The binder covered a helical surface of a YtxH domain-containing protein from Bacteroidales, where two stretches of helix presented aliphatic side chains among acidic and polar ones. It was a nanobody (VHH) of 125 residues, and both chains are numbered sequentially here rather than by an antibody convention. All structures and binding effects described were computed, and none was measured.

Target sequence: MENNNDPRVHIYANLDNVQDDLEKAAKERKDEIKQEAKDEINSLKDGVKDLKNEAKDSYKDYKDMKNDSDDPLAKEKISTAKEASKVVEKGIEHDYNQTKAQIEEEADRRINSIDQMLDNSK

Starting binder sequence: QVQLVESGGGSVQAGGSLRLSCAASGSTDTLYSLGWFRQAPGKEREGVAALLKRYNRTYYADSVKGRFTVSLDNAKNTVYLQMNSLKPEDTALYYCAAGRNFRRGVLSPDDYKYWGQGTQVTVSA

Predicted complex (target, then binder):
């Protein structure tokens, strides 16, 4: 076992401790950035669910109204409304995917900026 | 990357009307929530009205429902707040805000990334 009472060992250990503290702080900040992005994306999922349910409910209400009517084109109008509802849901998924990608790209840029500051600090 | 500029604030007597405008510029394609907030001296910033772009949904604080109307002109990237039947309690610094969250009930400041500098509305008795 090595004796660590050499004063020169303490001097260099202090320099290593400063660098270790910087790397630890950077790791913690990067983890925070990742968690913030994850939380924001999870909040979007609630929005996706709500909007898709509204689209489905709107279609069901329209279908029920047309089934109770004397409209001779009711079946054709219901089929058109069903396709329109599918287009709305696809639009919601597209908006989610675009926003999720933006959140992830911003998080990646912030993380890369921290890594660049660490590299510059030597 | 998104700039918001409010205009239309001013002084008016109770019962009067004002229309606020907020011009949005920059990378606006992924902004889905647009809203108006206000802050009176000594109070926290509060949501007034918001809309979900592309989803035909608007939301209002109970205190302004029936009196205020939020709307969007897509061609101008401009959101409006029409304020009718103004009360002294409506006196505040009004902020335009924009964000990308599109969940229902988006009247929390935490859902908004971009903010204007604010426009003062003063309603005298």
């Amino acid at each position: 076992m090595e004796n660590n009472n050499d004063p020169r060992v303490h001097i260099y250990a202090n320099l290593d401790n400063v660098q270790d503290d910087l790397e630890k702080a950077a790791k913690e900040r990067k983890d925070e950035i990742k968690q913030e992005a994850k939380d924001e994306i999870n909040s979007l999922k609630d929005g996706v669910k709500d909007l898709k349910n509204e689209a489905k409910d709107s279609y069901k209400d329209y279908k029920d109204m047309k089934n109770d009517s004397d409209d001779p084109l009711a079946k054709e109008k219901i089929s058109t409304a069903k396709e329109a509802s599918k287009v709305v849901e696809k639009g919601i998924e597209h908006d989610y995917n675009q926003t999720k990608a933006q959140i992830e790209e911003e998080a990646d840029r912030r993380i890369n900026s921290i890594d660049q500051m660490l590299d510059n600090s030597k | 990357q998104v700039q918001l500029v409010e205009s239309g604030g001013g002084s008016v007597q109770a019962g009067g009307s004002l229309r606020l405008s907020c011009a949005a510029s920059g990378s606006t394609d992924t902004l889905y929530s647009l809203g108006w907030f206000r802050q009176a001296p000594g109070k926290e910033r509060e949501g007034v009205a918001a809309l979900l772009k592309r989803y035909n949904r608007t939301y209002y604080a109970d205190s302004v429902k029936g009196r205020f109307t939020v709307s969007l002109d897509n061609a101008k990237n401009t959101v409006y707040l029409q304020m009718n039947s103004l009360k002294p309690e409506d006196t505040a610094l009004y902020y335009c805000a924009a964000g990308r969250n599109f969940r229902r009930g988006v009247l929390s400041p935490d859902d908004y990334k971009y903010w204007g500098q604010g426009t003062q509305v003063t309603v005298s008795a």

In the starting model, binder Phe102 in CDR3 and Tyr55 in CDR2 lay against target leucines and their neighbours. Binder arginines at 54, 57, 100 and 104, together with Lys113, paired with target carboxylates, while Thr30 and Tyr32 in CDR1 added hydrogen bonds. Each round modified the current lead, initially this design, and was judged against it.

Round 1 put asparagine in place of Tyr32 in CDR1. According to the prediction, this made the binder better at holding the target. The tyrosine had rested against target Asp95 and hydrogen-bonded to it, whereas the shorter amide bonded to target Thr99, one helical turn along. A compact polar group may have fitted more easily here than a ring. The variant became the current lead.

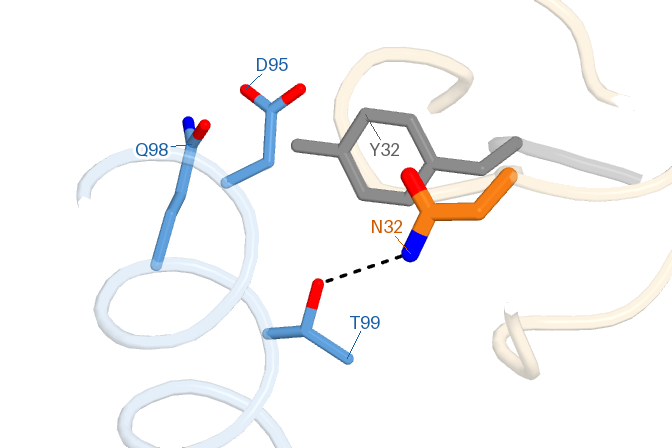
Asparagine in place of Tyr32 near target Asp95, Gln98 and Thr99, with the old side chain gray, the new one orange and target residues blue. Only one of the repeated predictions is pictured each time, with dashes for its possible hydrogen bonds; some don't hold up in repeat predictions, and the text doesn't count them.

Round 2 combined valine in place of Thr30 with threonines in place of Arg54 and Arg57. These substitutions greatly reduced predicted affinity, and no reliable binding mode emerged. Thr30 had hydrogen-bonded to target Gln102, and the CDR2 arginines had formed salt bridges with target Asp95 and Glu54, respectively. Losing a hydroxyl and two positive charges plausibly cost all three interactions, and the lead was kept.

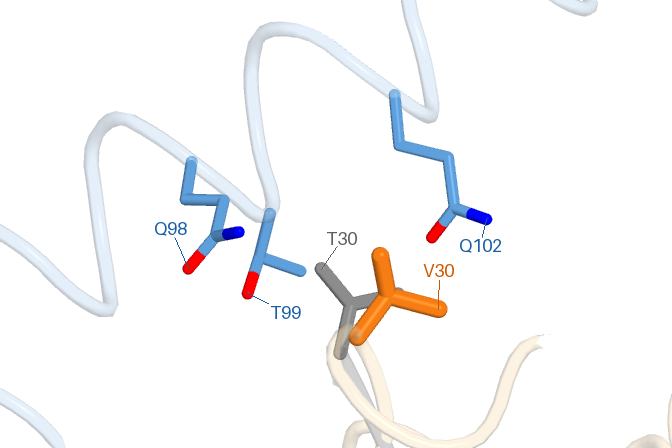
Valine in place of Thr30, overlaid on the earlier pose near target Gln98, Thr99 and Gln102.

Round 3 introduced lysine in place of Tyr55, tyrosine in place of Phe102 and glutamine in place of Arg104. In this variant, predicted recognition of the target was far poorer, with no dependable placement. Both original rings had touched target Leu51, and Arg104 had paired with target Glu54. Bringing a charge and a hydroxyl to a nonpolar patch while removing a salt bridge offered several possible causes, which this round could not separate.

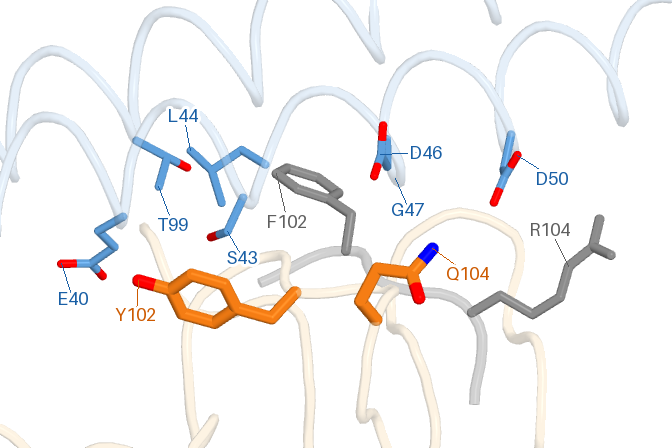
Tyrosine in place of Phe102 and glutamine in place of Arg104, overlaid on the earlier pose near target Leu44, Gly47 and Asp50.

Round 4 tested leucine in place of Arg57, aspartate in place of Asn101 and lysine in place of Arg104. Once these were introduced, the modelled interaction weakened sharply and its geometry became uncertain. Both arginines had paired with target Glu54, and Asn101 had hydrogen-bonded to target Ser43. The variant lost one positive charge and gained a negative one, probably a poor match for so acidic a surface.

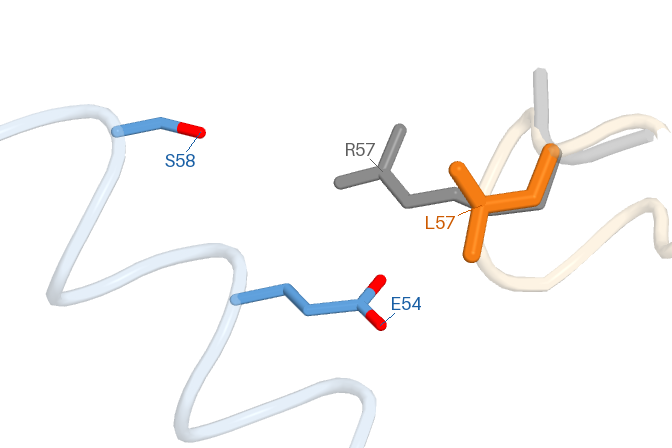
Leucine in place of Arg57, overlaid on the earlier pose near target Glu54 and Ser58.

Round 5 brought lysine in place of Arg57, proline in place of Arg104 and serine in place of Asp110. Binding was predicted to be improved. Lys57 preserved the salt bridge to target Glu54, Pro104 gave up the second bridge to that residue, and position 110 made no steady contact before or after. The contacts therefore did not explain the gain, although proline might have stiffened CDR3 and serine removed a negative charge. All three were carried forward.

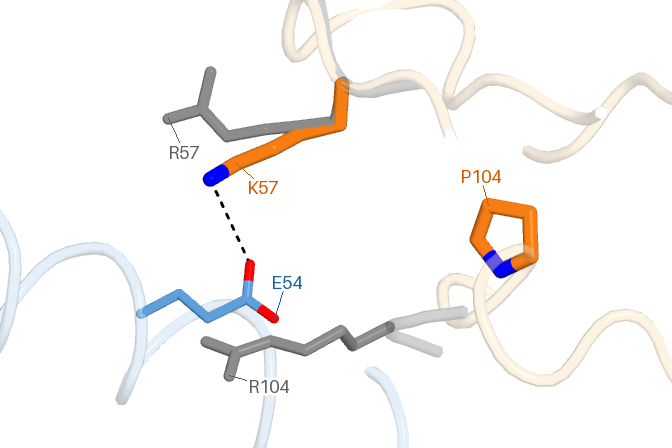
Proline in place of Arg104 and lysine in place of Arg57 near target Glu54, with the old binder overlaid on the new pose.

Round 6 used histidine in place of Arg54, arginine in place of Tyr55 and serine in place of Lys113. According to the prediction, the binder became much worse at holding the target and had no convincing orientation. Arg54 had by now only grazed target Asp95, but Tyr55 had covered target Leu51 and Ile92, and Lys113 had paired with target Glu106. The latter two losses seemed the likelier causes.

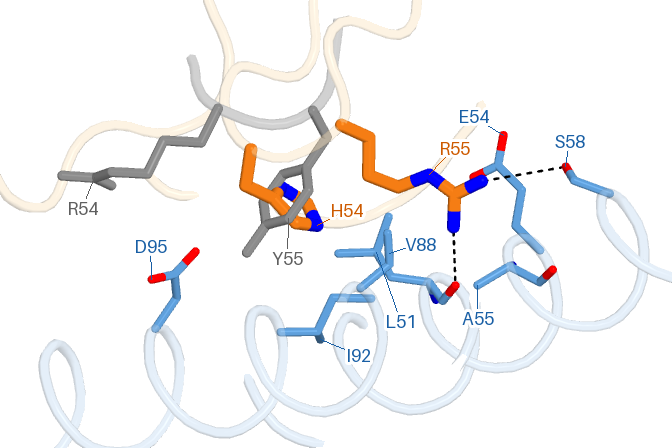
Arginine in place of Tyr55 and histidine in place of Arg54 near target Leu51, Ile92 and Asp95.

Round 7 tested lysine in place of Arg54 alone. The substitution reduced predicted affinity. Lysine formed a salt bridge with target Asp95, where arginine had made marginal contact, but binder Thr30 lost touch with target Gln98 and Thr99, and binder Leu52 with target Leu51. The new ion pair apparently did not repay the packing lost elsewhere, and the lead kept its arginine.

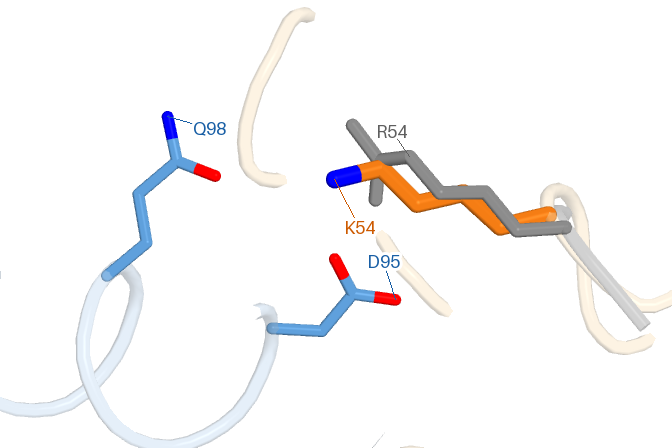
Lysine in place of Arg54 near target Asp95 and Gln98.

Round 8 placed lysine in place of Arg100 in CDR3. In this variant, modelled recognition was far poorer. Arginine had bridged target Glu40 and Glu106 while lying against Thr99 and Ile103. Lysine retained only the Thr99 contact, and binder Thr30 also lost its hydrogen bond to target Gln102 and some packing. Charge alone was evidently insufficient, probably because the longer side chain and broad guanidinium group were needed to engage both helical stretches at once.

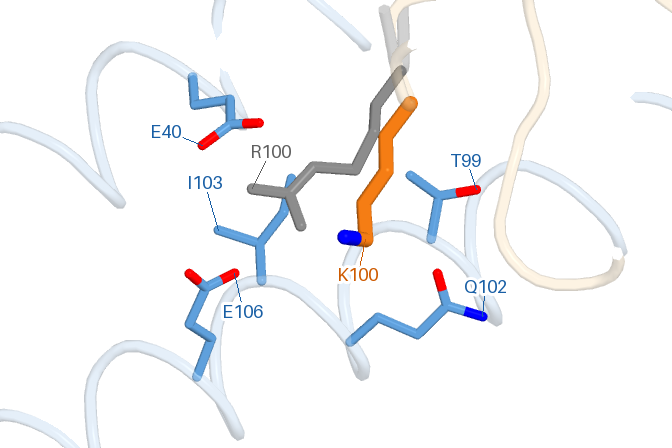
Lysine in place of Arg100 among target Glu40, Thr99, Ile103 and Glu106.

Round 9 examined asparagine in place of Tyr55. Once it was introduced, the predicted interaction weakened severely, leaving no trustworthy pose. Tyrosine had both covered target Leu51 and Ile92 and hydrogen-bonded to target Asp95. Asparagine can form hydrogen bonds too, but presumably lacked the reach and nonpolar surface to do both jobs.

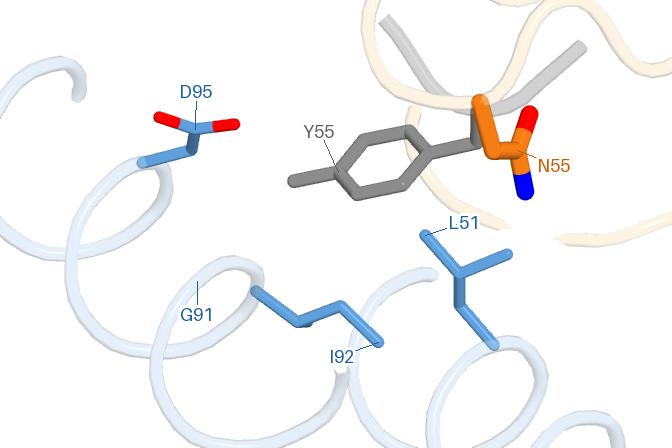
Asparagine in place of Tyr55, overlaid on the earlier pose near target Leu51, Ile92 and Asp95.

Round 10 combined phenylalanine in place of Arg100, serine in place of Lys113 and phenylalanine in place of Tyr114. Predicted binding was heavily impaired, and the complex could not be modelled with confidence. Tyr114 had only brushed target Glu106, but the other two substitutions removed both salt bridges to it and the one to target Glu40. A nonpolar ring was unlikely to compensate between two carboxylates.

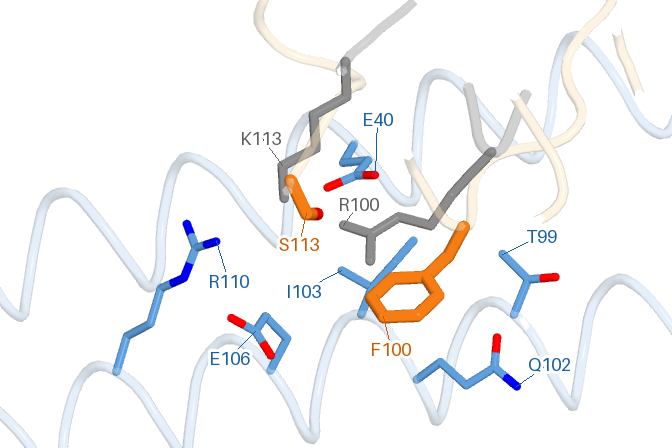
Phenylalanine in place of Arg100 and serine in place of Lys113 near target Glu40, Ile103 and Glu106.

Round 11 introduced histidine in place of Arg54, leucine in place of Tyr55 and tyrosine in place of Arg103. According to the prediction, these left the binder far worse at holding the target, without a well-defined pose. The arginines had made only glancing contacts, with target Asp95 and Gly47, though their charge may have mattered. Leucine kept nonpolar character at position 55 but could not supply tyrosine's hydrogen bond to target Asp95.

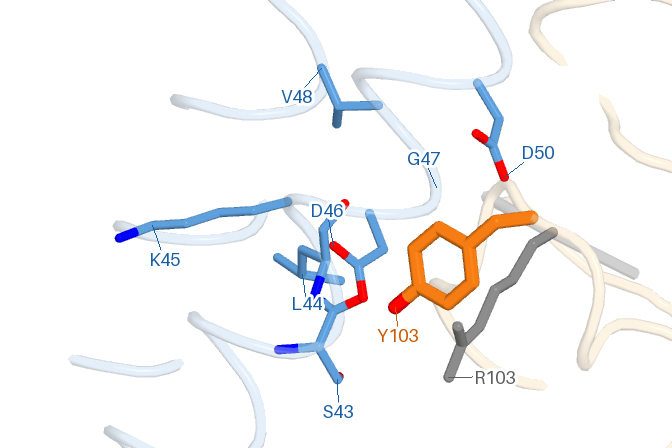
Tyrosine in place of Arg103, overlaid on the earlier pose near target Ser43, Gly47 and Asp50.

Round 12 brought glycine in place of Tyr55, serine in place of Arg100 and tryptophan in place of Phe102. The substitutions greatly reduced predicted affinity, and the docking became unreliable. Two positions already shown to be sensitive lost most or all of their side chains. Tryptophan might also have crowded the space around target Leu44, Gly47 and Val48 where phenylalanine had sat, but its own effect was unknown.

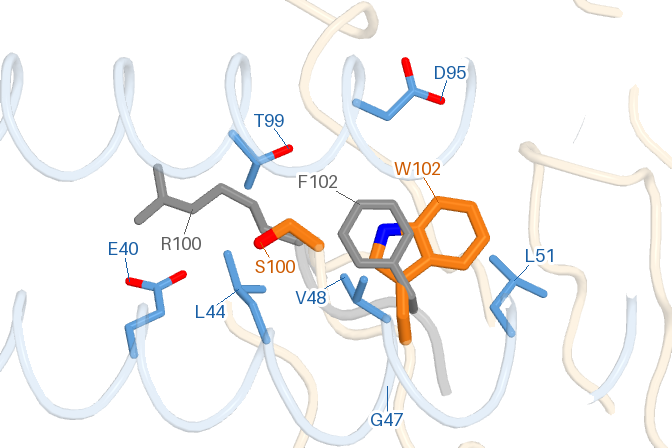
Tryptophan in place of Phe102 and serine in place of Arg100, overlaid on the earlier pose near target Glu40, Leu44 and Leu51.

Round 13 isolated glycine in place of Tyr55. In this variant, predicted recognition was far poorer, again without a credible pose. Glycine offered nothing to target Leu51, Ile92 or Asp95 and may also have loosened CDR2. Removing this one side chain thus sufficed for a loss of the kind seen in round 12.

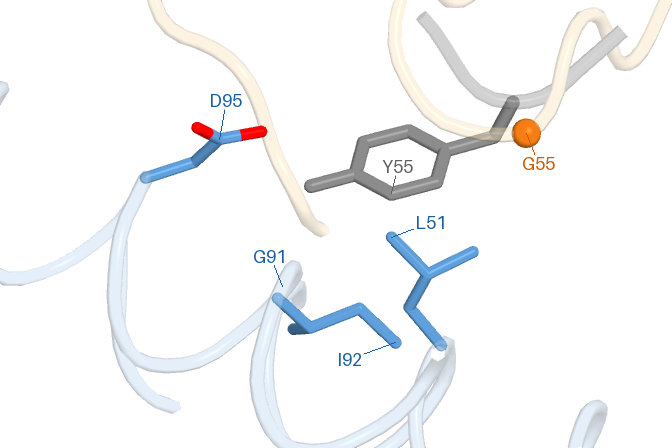
Glycine in place of Tyr55, overlaid on the earlier pose near target Leu51, Ile92 and Asp95.

Round 14 combined lysine in place of Arg54, methionine in place of Phe102 and glycine in place of Val106. Once these were introduced, the modelled interaction strengthened. Methionine kept phenylalanine's contacts with target Leu44, Val48, Leu51 and Asp95, gave up Gly47 and Tyr96, and reached Ile92, perhaps because a flexible chain could follow the groove more closely. Lys54 paired with target Asp95, while binder position 106 stayed out of steady contact.

Elsewhere, binder Lys57 gained contact with target Leu51, and binder Tyr59 and Arg103 gained hydrogen bonds to target Glu54 and the Ser43 backbone, respectively, although binder Thr30 left target Gln98. Because Lys54 alone had been unfavorable, the gain probably depended on one or both accompanying substitutions. This variant became the current lead.

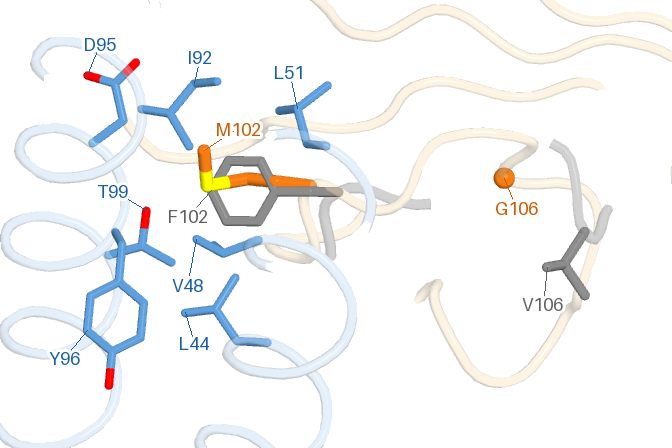
Methionine in place of Phe102 and glycine in place of Val106, shown with target Leu44, Val48, Leu51 and Ile92.

Round 15 tested arginine in place of Lys54, aspartate in place of Tyr55 and lysine in place of Tyr114. Binding was predicted to be badly impaired, with no secure placement. Lys54 had paired with target Asp95, and Tyr114 had scarcely met target Glu106. As arginine had served at position 54 in earlier leads, suspicion fell mainly on Asp55, which removed the ring and could repel target Asp95.

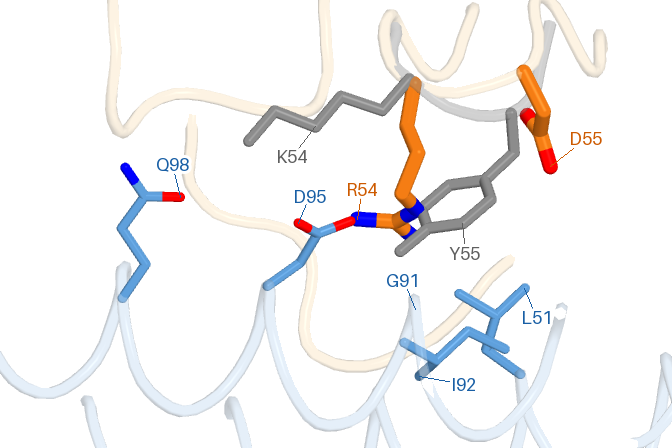
Aspartate in place of Tyr55 and arginine in place of Lys54, overlaid on the earlier pose near target Leu51, Ile92 and Asp95.

Round 16 put arginines in place of Tyr55, Lys57 and Pro104. According to the prediction, the binder held the target far worse, and its position was unresolved. In the current lead, Pro104 had settled against target Asp50, Leu51 and Glu54, and Lys57 touched the latter two. Restoring the original arginines may have disturbed this fit, while added charge apparently could not replace the ring at position 55.

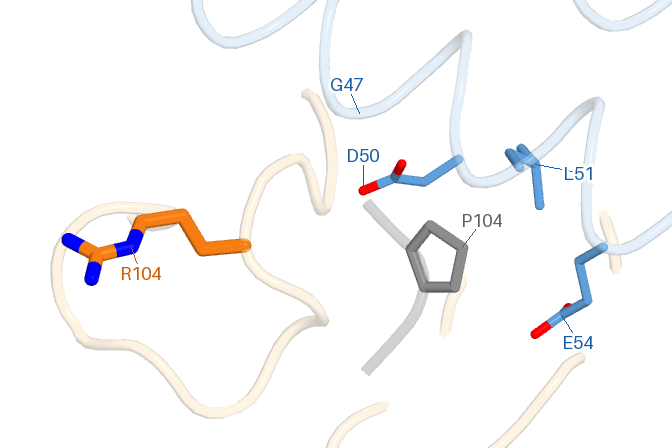
Arginine in place of Pro104, overlaid on the earlier pose near target Asp50, Leu51 and Glu54.

Round 17 introduced methionine in place of Leu52, tyrosine in place of Met102 and histidine in place of Arg103. These substitutions sharply reduced predicted affinity and yielded no reliable complex. Leu52 and Met102 had both touched target Leu51, and Arg103 had come to bond with target Ser43 and pair with Asp50. Shorter, largely neutral histidine was unlikely to do the same, and tyrosine again brought a hydroxyl toward the nonpolar groove.

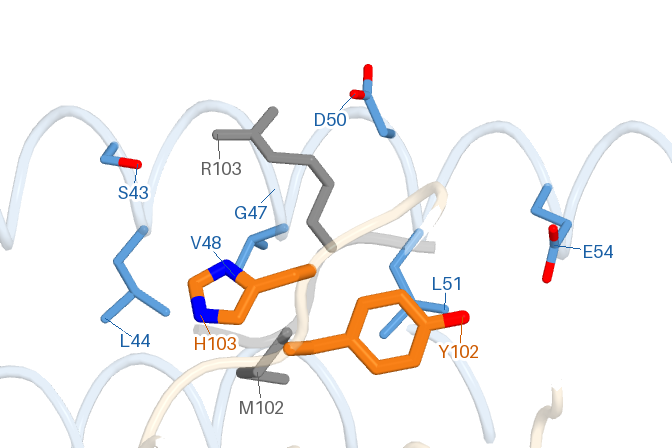
Tyrosine in place of Met102 and histidine in place of Arg103, overlaid on the earlier pose near target Ser43, Asp50 and Leu51.

Round 18 used methionine in place of Leu34, glycine in place of Asn56 and isoleucine in place of Asn101. Predicted binding was essentially unchanged. Positions 34 and 56 made no steady contact either way. Isoleucine rested against target Ser43 instead of hydrogen-bonding to it, and binder Met102 lost contact with target Val48, Leu51 and Ile92. The contacts did not explain why these losses cost so little, and the substitutions were not adopted.

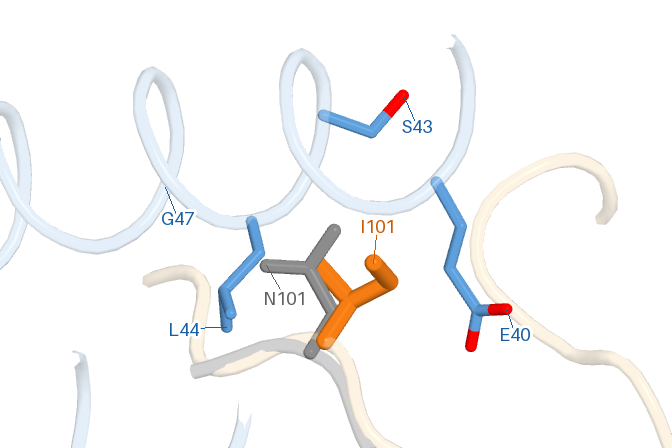
Isoleucine in place of Asn101 near target Glu40, Ser43 and Leu44.

The best design overall was that of round 14, carrying Asn32, Lys54, Lys57, Met102, Pro104, Gly106 and Ser110. It was predicted to bind far better than the starting nanobody, although its interface was modelled with only moderate confidence.

Final binder sequence: QVQLVESGGGSVQAGGSLRLSCAASGSTDTLNSLGWFRQAPGKEREGVAALLKKYNKTYYADSVKGRFTVSLDNAKNTVYLQMNSLKPEDTALYYCAAGRNMRPGGLSPSDYKYWGQGTQVTVSA

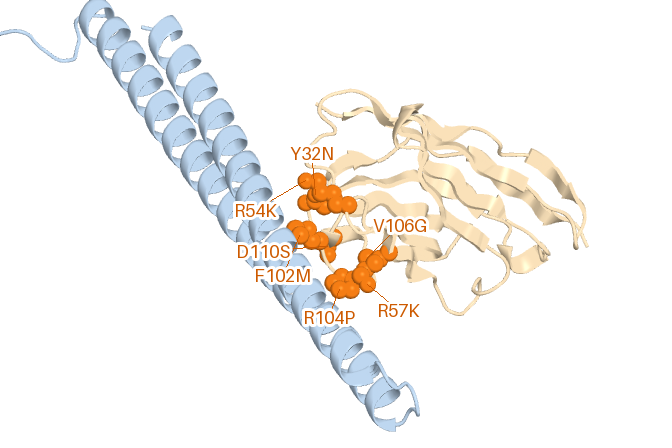
The final complex, with the target pale blue, the binder pale orange and side chains differing from the start as orange spheres.

The predictions favored a binder that covered the target's nonpolar patch and met the surrounding carboxylates with well-placed positive charges. The clearest requirements, each supported by single substitutions, were tyrosine at binder position 55, spanning target Leu51, Ile92 and Asp95, and arginine at 100, bridging target Glu40 and Glu106. A small polar asparagine was preferred to tyrosine at 32. Less directly, the results favored methionine or phenylalanine at 102, compact proline at 104, and basic side chains at binder positions 54, 57, 103 and 113, facing target Asp95, Glu54, Asp50 and Glu106, respectively. They argued against replacing Tyr55, shortening Arg100 even to lysine, or stripping positive charge from the contacting loops, and more tentatively against larger rings at 102 or acidic residues at the interface.